The target is a PilZ domain-containing protein from Myxococcota, and the sequence used here may be just one domain of it. The binding site is mostly helical, with neighbouring strands and loops contributing. The binder is a 93-residue minibinder.

Target sequence: MSALDLVYQYRKLLGKCESGLGLDVDDIIALTALEAVFAGDDRDGRQHRRERVEMACLLRGPGHGDGINDRVRISELGPGGLVCRQAPFADDGTVLEVVIDDPEMSLSYRFKARVAWLREDVGDDFALGLTFVGAPLLIHHGPVDHVEDAVDRIAIAA

Starting binder: NDEEEAINLFEQLFDAFEKILKVMFTSDDDDEEDEEELRKLVEEFAKLFKEFKKITDGNEEYEFFGQSILNTAISFLRMFGYDELEKFLKELQ

Modelled complex:
Amino acid sequence: MSALDLVYQYRKLLGKCESGLGLDVDDIIALTALEAVFAGDDRDGRQHRRERVEMACLLRGPGHGDGINDRVRISELGPGGLVCRQAPFADDGTVLEVVIDDPEMSLSYRFKARVAWLREDVGDDFALGLTFVGAPLLIHHGPVDHVEDAVDRIAIAA
Amino acid sequence: NDEEEAINLFEQLFDAFEKILKVMFTSDDDDEEDEEELRKLVEEFAKLFKEFKKITDGNEEYEFFGQSILNTAISFLRMFGYDELEKFLKELQ
């Protein structure tokens, strides 16, 4: 899950920067190194490289209003977005939540993403290209008995 | 020409940190070859840090940047569960 963890840290740093809270020297070192790692050596037209992955996720519509609540397979993951396969139909521009569980660590990653493109996949399913929007959330499923943990969840949700 | 050497070593140190993150990005959790490569890179990072610290002894600005990149590497190792490698780098603080 290291690729997912690095993408999460990158999106969190971008969110911190965009919020106006500022970045300290450690943040700048991390962000600069992550940009170099993600840039790749040989890509035209794409700012960041993507990694081939195999992971499951839950794809949900915003506010549960549009009927999407499907488990799908992530086939590519990068700092700007992901590609999922065996997905339901979703129009370009649709905003979805991507929930990725890490049961070993008892935590879940939640990314908000917009459908950038749609293609037919096997059967009646689709492949969706998703672009991340905003800062991600990290949800701990273990005991939440510390104020610090609760504050982190609230700050990420904002 | 200690300033020029310090800058060159910091660039090498940053490059070593970048390589560590690159392995973390491309690695599989169950791949022993990736874990061994990560250990090798962390040991290389530690070697470069020791050289940087030696050259920059007494220069507060360079010592600050050295501690910053060391602490950042430690933080990533901790966040991703590389406890033994984290402890190894903490010995250099």

All structures and outcomes here are computed, with no binding experiment behind them.

At the start, binder helix 1 lays Phe14, Phe17, Leu21 and Phe25 along a largely nonpolar stretch of the target that includes Ile29, Ala33, Leu34 and Val37. Binder helix 3 reaches target Val25 with Phe64 and Phe65, and target Leu6 with Phe76 and Phe80. Each variant mutates the binder and is compared with the reference, the best design so far, which changes only when a variant improves on it.

What happens with leucine in place of Phe17 and Ile69, valine in place of Glu18 and methionine in place of Leu21?

Prediction: The combination is damaging. Val18 adds contact with target Ala33, Met21 adds Val37 and Leu69 keeps Ile29, but Leu17 only grazes target Ile29 and Ala33, where the ring sat snugly. That lost packing may be the cost.

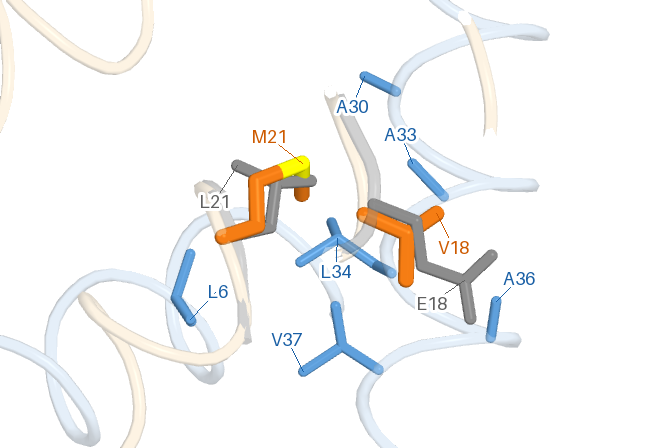
Methionine at 21 and valine at 18 near target Ala33, Ala36 and Val37, with old side chains gray, new ones orange and target residues blue. Throughout, dashed lines are the polar contacts of just the one model drawn; only those that persist from model to model count as bonds in the text.

How does the design fare with glycine in place of Phe64 and asparagine in place of Phe76?

Prediction: The pair is severely damaging, leaving no reliable binding pose. Phe64 covered target Val25, and Phe76 lay against target Leu6, Gln9 and Ala30. Neither glycine nor a small amide can supply that much nonpolar surface.

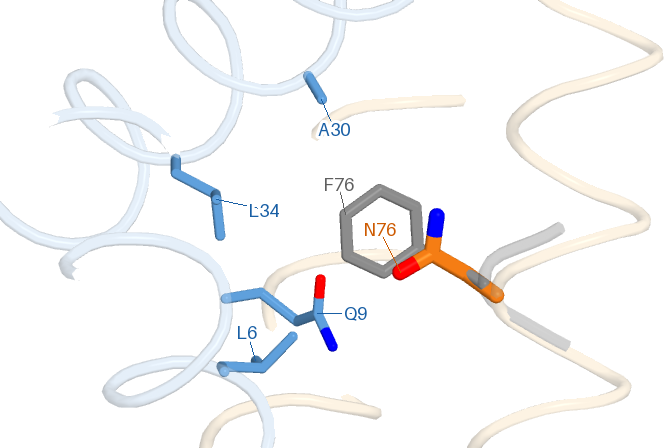
Asparagine at 76, overlaid on the reference pose, with target Leu6, Gln9 and Ala30.

What about threonine in place of Glu18, histidine in place of Lys22 and Phe65, and proline in place of Asn71?

Prediction: The damage is large, and the complex can no longer be modelled with confidence. The first three positions touched target Ala36, Val37 and Val25, respectively. Asn71 had no lasting contact, but proline lacks the backbone hydrogen a helix needs and could distort helix 3.

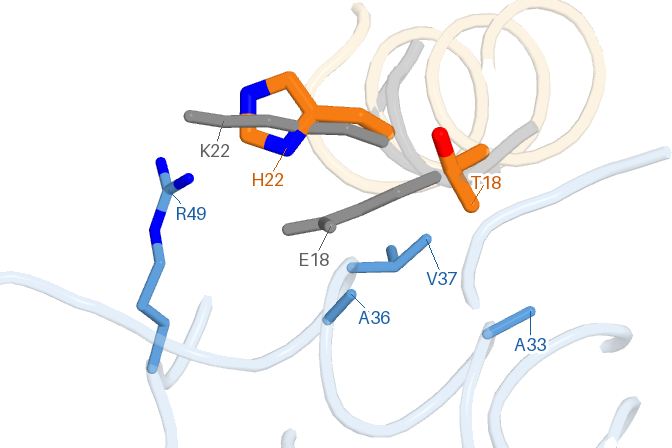
Threonine at 18 and histidine at 22 with target Ala36, Val37 and Arg49.

What follows from tryptophan in place of Phe25 and valine in place of Ile55?

Prediction: This variant is advantageous and becomes the reference. Trp25 keeps the old ring's contacts with target Ala3, Leu6, Val37, Phe38 and Glu51, trading Arg49 for Val7. The larger ring probably fills this mostly hydrophobic pocket better. Position 55, in helix 2, stays clear of the target, though an indirect effect is possible.

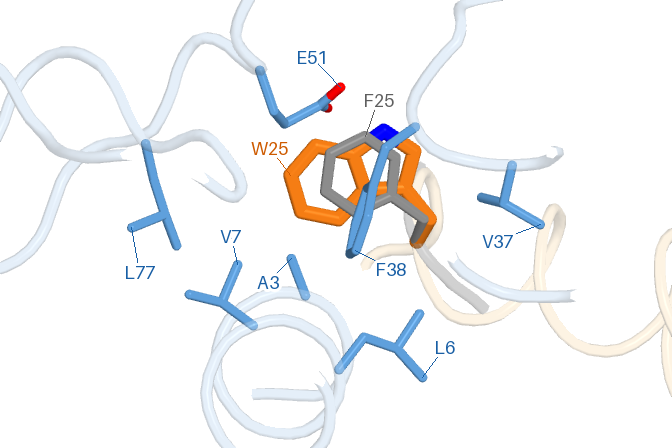
Tryptophan at 25 among target Ala3, Leu6, Val7, Val37 and Phe38.

What is the effect of glutamine in place of Phe17 and tyrosine in place of Phe76?

Prediction: These mutations are very damaging, and no dependable pose emerges. Glutamine brings a polar amide where a ring covered target Ile29 and Ala33. Tyrosine keeps the ring at 76, but its hydroxyl may lack room or a partner near target Leu6 and Ala30.

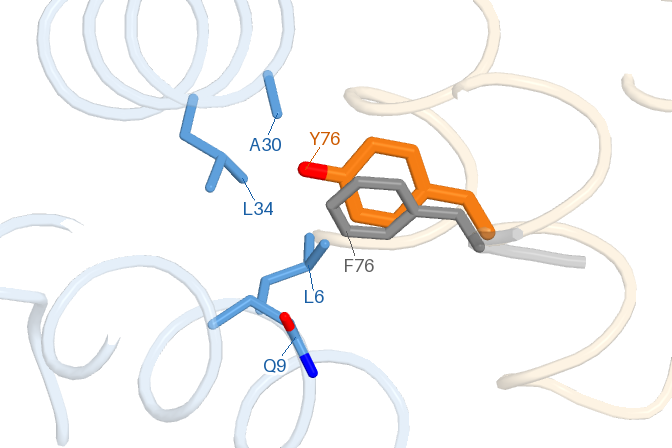
Tyrosine at 76 with target Leu6, Gln9, Ala30 and Leu34.

How do asparagine in place of Thr26 and lysine in place of Phe76 perform?

Prediction: Together they do heavy damage, leaving the binder's placement uncertain. Thr26 only brushed target Glu51, so position 76 is the likelier cause. Burying a charge against target Leu6 and Ala30 should be costly.

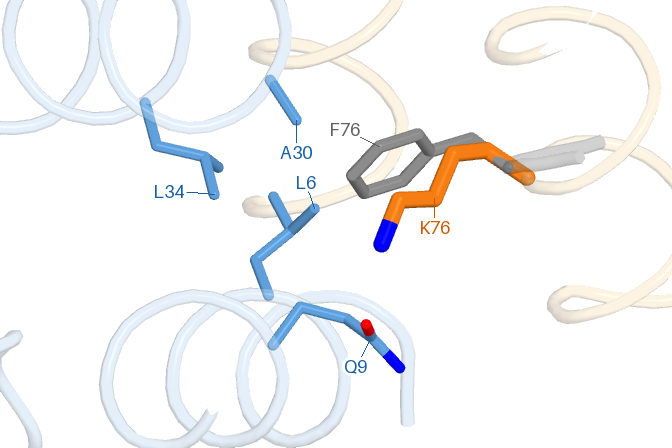
Lysine at 76, overlaid on the reference pose, with target Leu6, Gln9 and Ala30.

What comes of leucine in place of Phe14, Asp30 and Phe76, with aspartate in place of Glu18?

Prediction: The set is strongly damaging and yields no trustworthy complex. Asp30 had no settled contact, while Glu18 touched target Ala36. Leucine is hydrophobic but smaller than the rings that covered target Ile29, Thr32 and Ala33 from position 14, and Leu6, Gln9 and Ala30 from 76. Size and shape may matter as well.

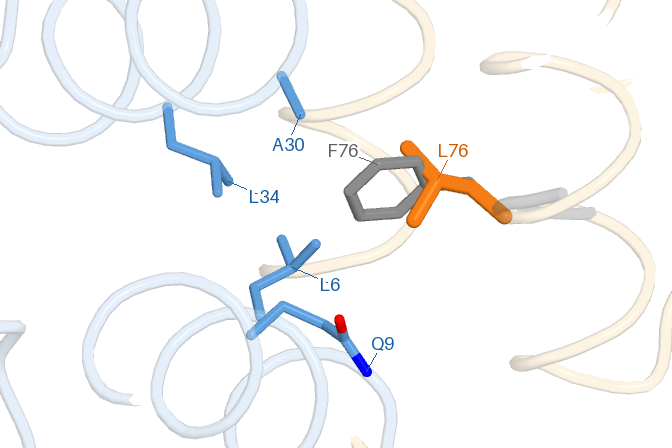
Leucine at 76, overlaid on the reference pose, with target Leu6, Ala30 and Leu34.

What happens with methionine in place of Phe14 and isoleucine in place of Leu21?

Prediction: Both are tolerated, with no clear gain. Met14 holds target Ile29 and Thr32 but loses Ala33, and Ile21 shifts from target Ala33 and Leu34 to Leu6 and Val37. Binder Glu18 and Phe76 pick up the two vacated residues, which may even things out.

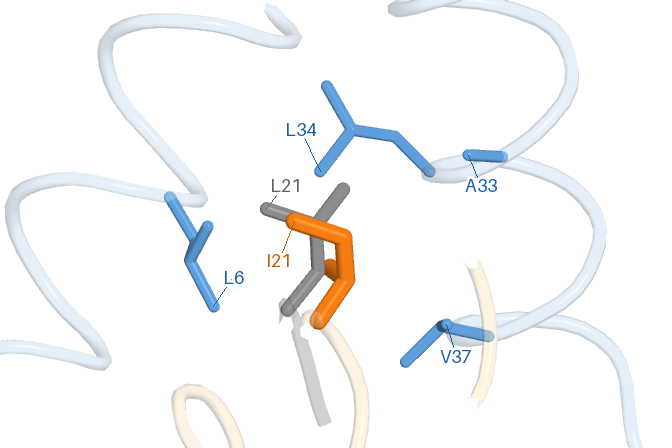
Isoleucine at 21 with target Leu6, Ala33, Leu34 and Val37.

How does the binder respond to lysine in place of Glu18, Met24 and Phe76, plus arginine in place of Lys22?

Prediction: The result is severely damaging, with no credible pose. Positions 18 and 22 lay against target Ala36 and Val37. Met24 and Phe76 both covered target Leu6, so two charges now replace that leucine's nonpolar partners, a plausible source of trouble.

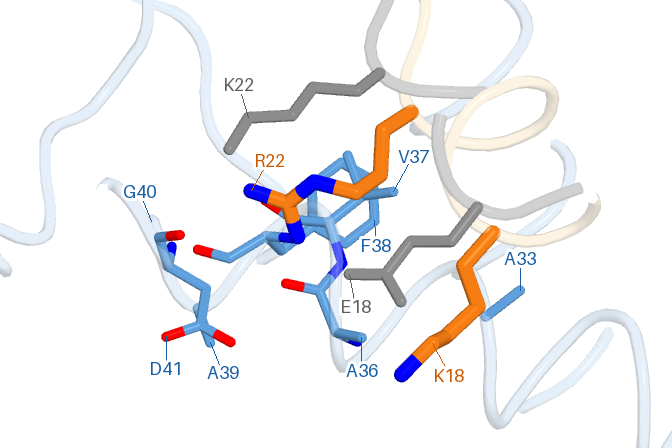
Arginine at 22 and lysine at 18, overlaid on the reference pose, with target Ala36 and Val37.

What about alanine in place of Ser27 and glycine in place of Phe80?

Prediction: The pair is advantageous and is carried forward. Ala27 gives up a faint contact with target Ser2. Phe80 lay against target Ser2, Asp5 and Leu6, whereas glycine merely skims the first two. Meanwhile binder Met24 gains target Ser2, Trp25 gains Gly78 and Phe76 gains Leu34. Removing the ring may let the binder settle more closely, though neither mutation is tested alone.

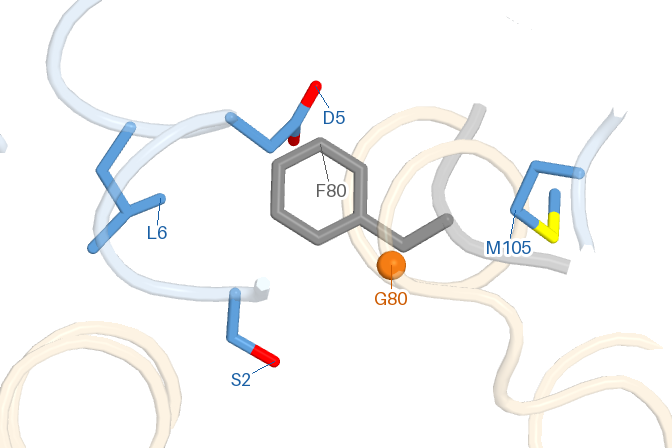
Glycine at 80 with target Ser2, Asp5 and Leu6.

What results from glutamine in place of Glu18, leucine in place of Phe64 and Ile69, and phenylalanine in place of Arg78?

Prediction: These are tolerated, leaving the reference unchanged. Position 18 moves from target Ala36 to Ala33, Leu69 keeps Ile29, and 78 still only grazes Met105. Leu64 lets go of target Val25 at no net cost, suggesting that this contact is secondary.

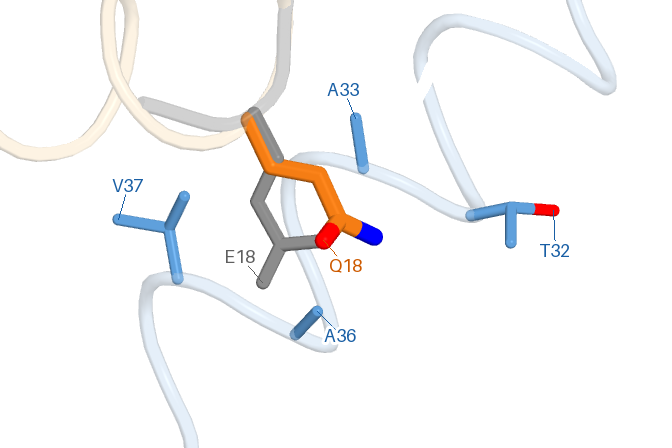
Glutamine at 18 with target Ala33 and Ala36.

What is the effect of lysine in place of Glu18, isoleucine in place of Ala27, serine in place of Phe76 and threonine in place of Arg78?

Prediction: This variant is highly damaging. The binder docks differently, with Lys18 against target Ile29 and Ala30 instead of Ala36, and the other three without lasting contacts. Serine retains none of Phe76's packing on target Leu6, Gln9, Ala30 and Leu34, which may release the original pose.

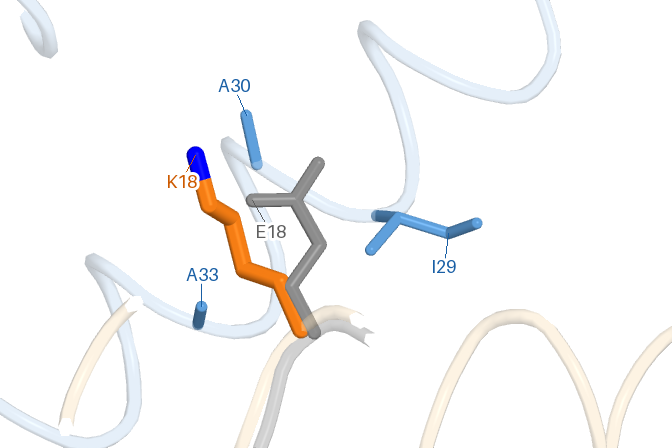
Lysine at 18 with target Ile29, Ala30 and Ala33, with the reference binder overlaid on the variant's pose.

How do histidine in place of Phe14 and threonine in place of Asp28 fare?

Prediction: They are tolerated but not adopted. His14 still packs on target Thr32 and Ala33, and hydrogen-bonds to Thr32 and the Ile29 backbone, perhaps repaying the cost of a more polar ring. Position 28 stays out of contact. Binder Phe10 gains target Ile29, while Trp25 exchanges packing on Arg50 for a hydrogen bond to Glu51.

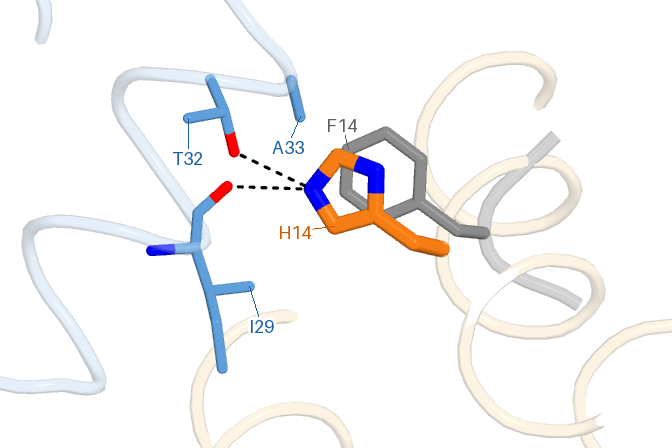
Histidine at 14 with target Ile29, Thr32 and Ala33.

What follows from glutamate in place of Asp28 and valine in place of Ile69?

Prediction: The effect is neutral, so the reference stands. Loop position 28 still has no regular partner, and the shorter Val69 still reaches target Ile29. Binder Trp25 loses target Arg50 with little apparent consequence.

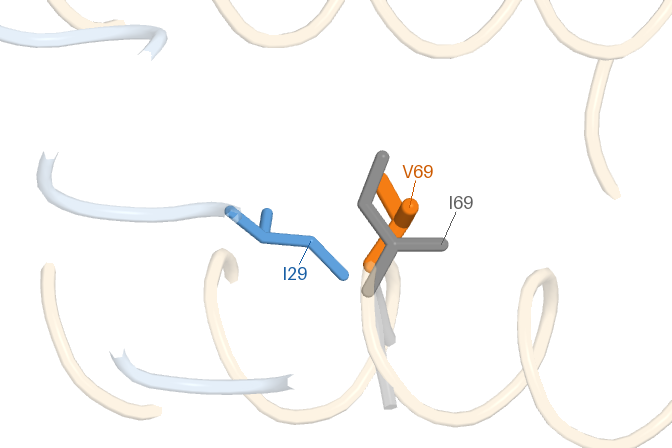
Valine at 69 beside target Ile29.

What happens with glutamine in place of Leu21, serine in place of Ala27, methionine in place of Phe64 and isoleucine in place of Tyr82?

Prediction: Severe damage results, and the pose becomes unreliable. Gln21 puts an amide where leucine met target Ala33 and Leu34, and Ile82 cannot make tyrosine's hydrogen bond to target Ser2. These seem likelier causes than restoring serine at 27 or changing the secondary contact with target Val25.

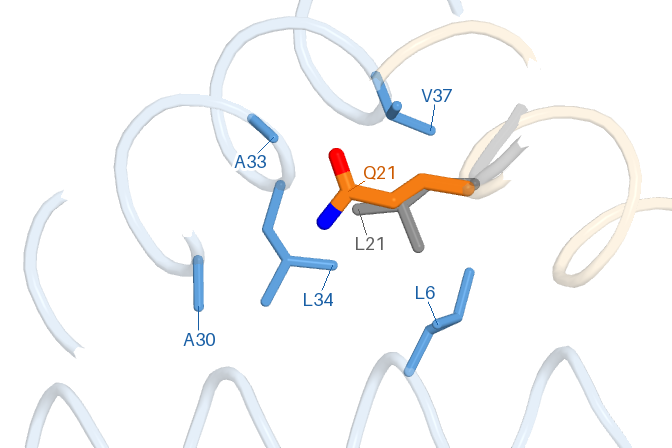
Glutamine at 21, overlaid on the reference pose, with target Ala33, Leu34 and Val37.

What about isoleucine in place of Leu21, asparagine in place of Trp25 and Gly80, and leucine in place of Gly81?

Prediction: The combination is deeply damaging, with no convincing pose. Ile21 was tolerated earlier, which points elsewhere. Asparagine is too small and polar to fill the tryptophan's pocket among target Leu6, Val7, Val37 and Phe38. The two glycines, lightly touching target Ser2, Asp5 and Met105, may also leave little room for these replacements.

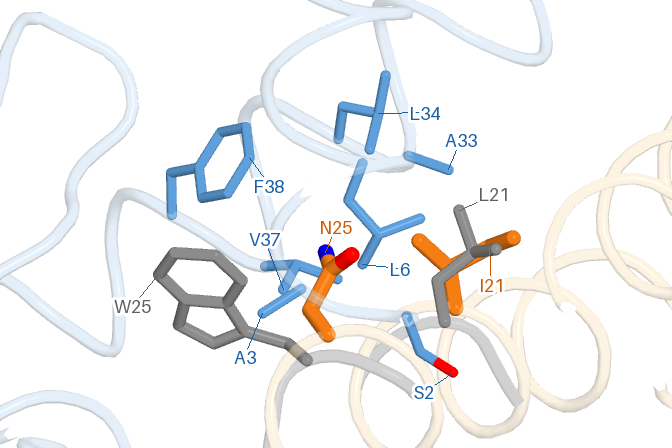
Asparagine at 25 and isoleucine at 21, overlaid on the reference pose, with target Leu6, Val37 and Phe38.

How does the design fare with glutamate in place of Phe17, arginine in place of Glu18, aspartate in place of Trp25 and isoleucine in place of Phe64?

Prediction: These mutations are badly damaging, and no pose can be assigned with confidence. Positions 18 and 64 touched only target Ala36 and Val25. The larger penalty probably comes from carboxylates facing target Ile29 and Ala33 at 17, and the hydrophobic pocket at 25.

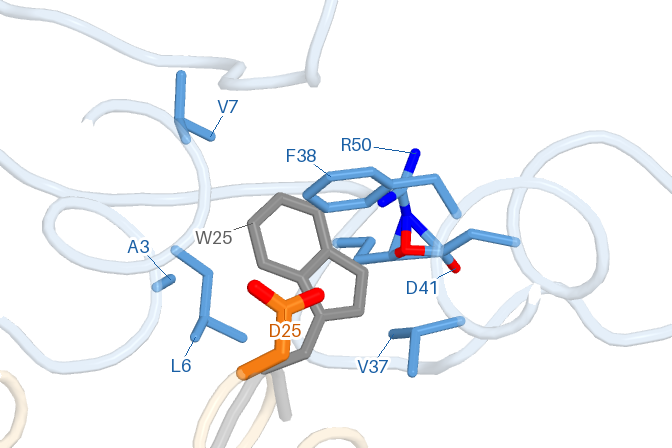
Aspartate at 25, overlaid on the reference pose, with target Leu6, Val7, Val37 and Phe38.

What comes of valine in place of Glu18 and Thr72, leucine in place of Tyr62 and alanine in place of Gly80?

Prediction: The variant is advantageous and becomes the reference. Val18 covers target Ala33 as well as Ala36. Val72, with a methyl where threonine has a hydroxyl, extends from target Ala30 to Asp26 and Ile29. Ala80 rests on target Ser2, while position 62 stays off the interface. Binder Leu21 gains target Val37, Trp25 gains His48 and the Ala27 backbone hydrogen-bonds to Arg50, although Phe14 loses Ile29. Fuller nonpolar packing probably helps, but no single mutation can take the credit.

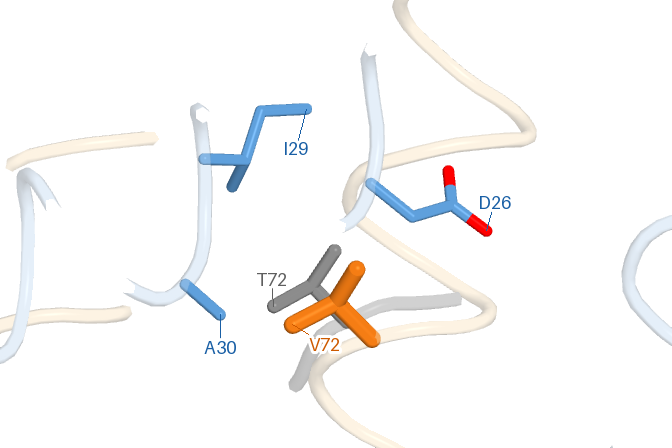
Valine at 72 with target Asp26, Ile29 and Ala30.

This last variant is the best overall and is predicted to be far better than the start. It carries Val18, Trp25, Ala27, Val55, Leu62, Val72 and Ala80, and its interface is modelled with confidence.

Final binder: NDEEEAINLFEQLFDAFVKILKVMWTADDDDEEDEEELRKLVEEFAKLFKEFKKVTDGNEELEFFGQSILNVAISFLRMAGYDELEKFLKELQ

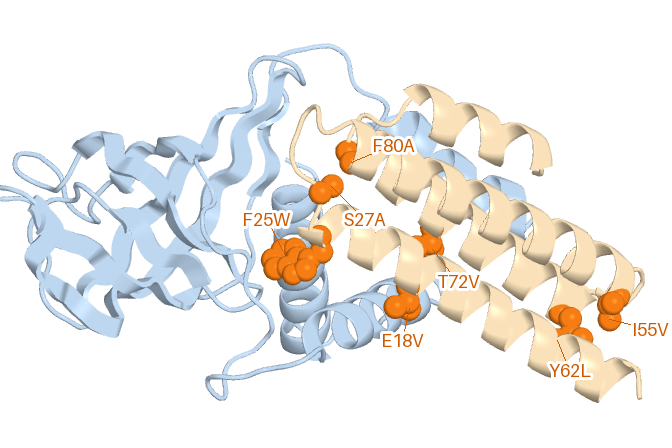
The final complex, with the target pale blue, the binder pale orange and side chains that differ from the start as orange spheres.

The predictions favor a hydrophobic interface built on binder helices 1 and 3. Position 25 suits a large aromatic, preferably tryptophan, in the pocket lined by target Ala3, Leu6, Val7, Val37 and Phe38. Phenylalanine is favored at 76, against target Leu6, Gln9, Ala30 and Leu34, and at 17, over target Ile29 and Ala33. Every variant replacing either ring fares worse, though always alongside other mutations. Position 21 suits leucine or isoleucine.

Around this core, the best model has valine at 18 and 72 and a small residue at 80. Its polar contacts include salt bridges from binder Asp28 to target Arg50 and from binder Arg78 to target Asp149, neither shown to be essential. Positions 14, 64 and 69 allow some variation. The predictions argue against smaller, polar or charged side chains at 17, 25 and 76, a polar one at 21, and probably proline within helix 3.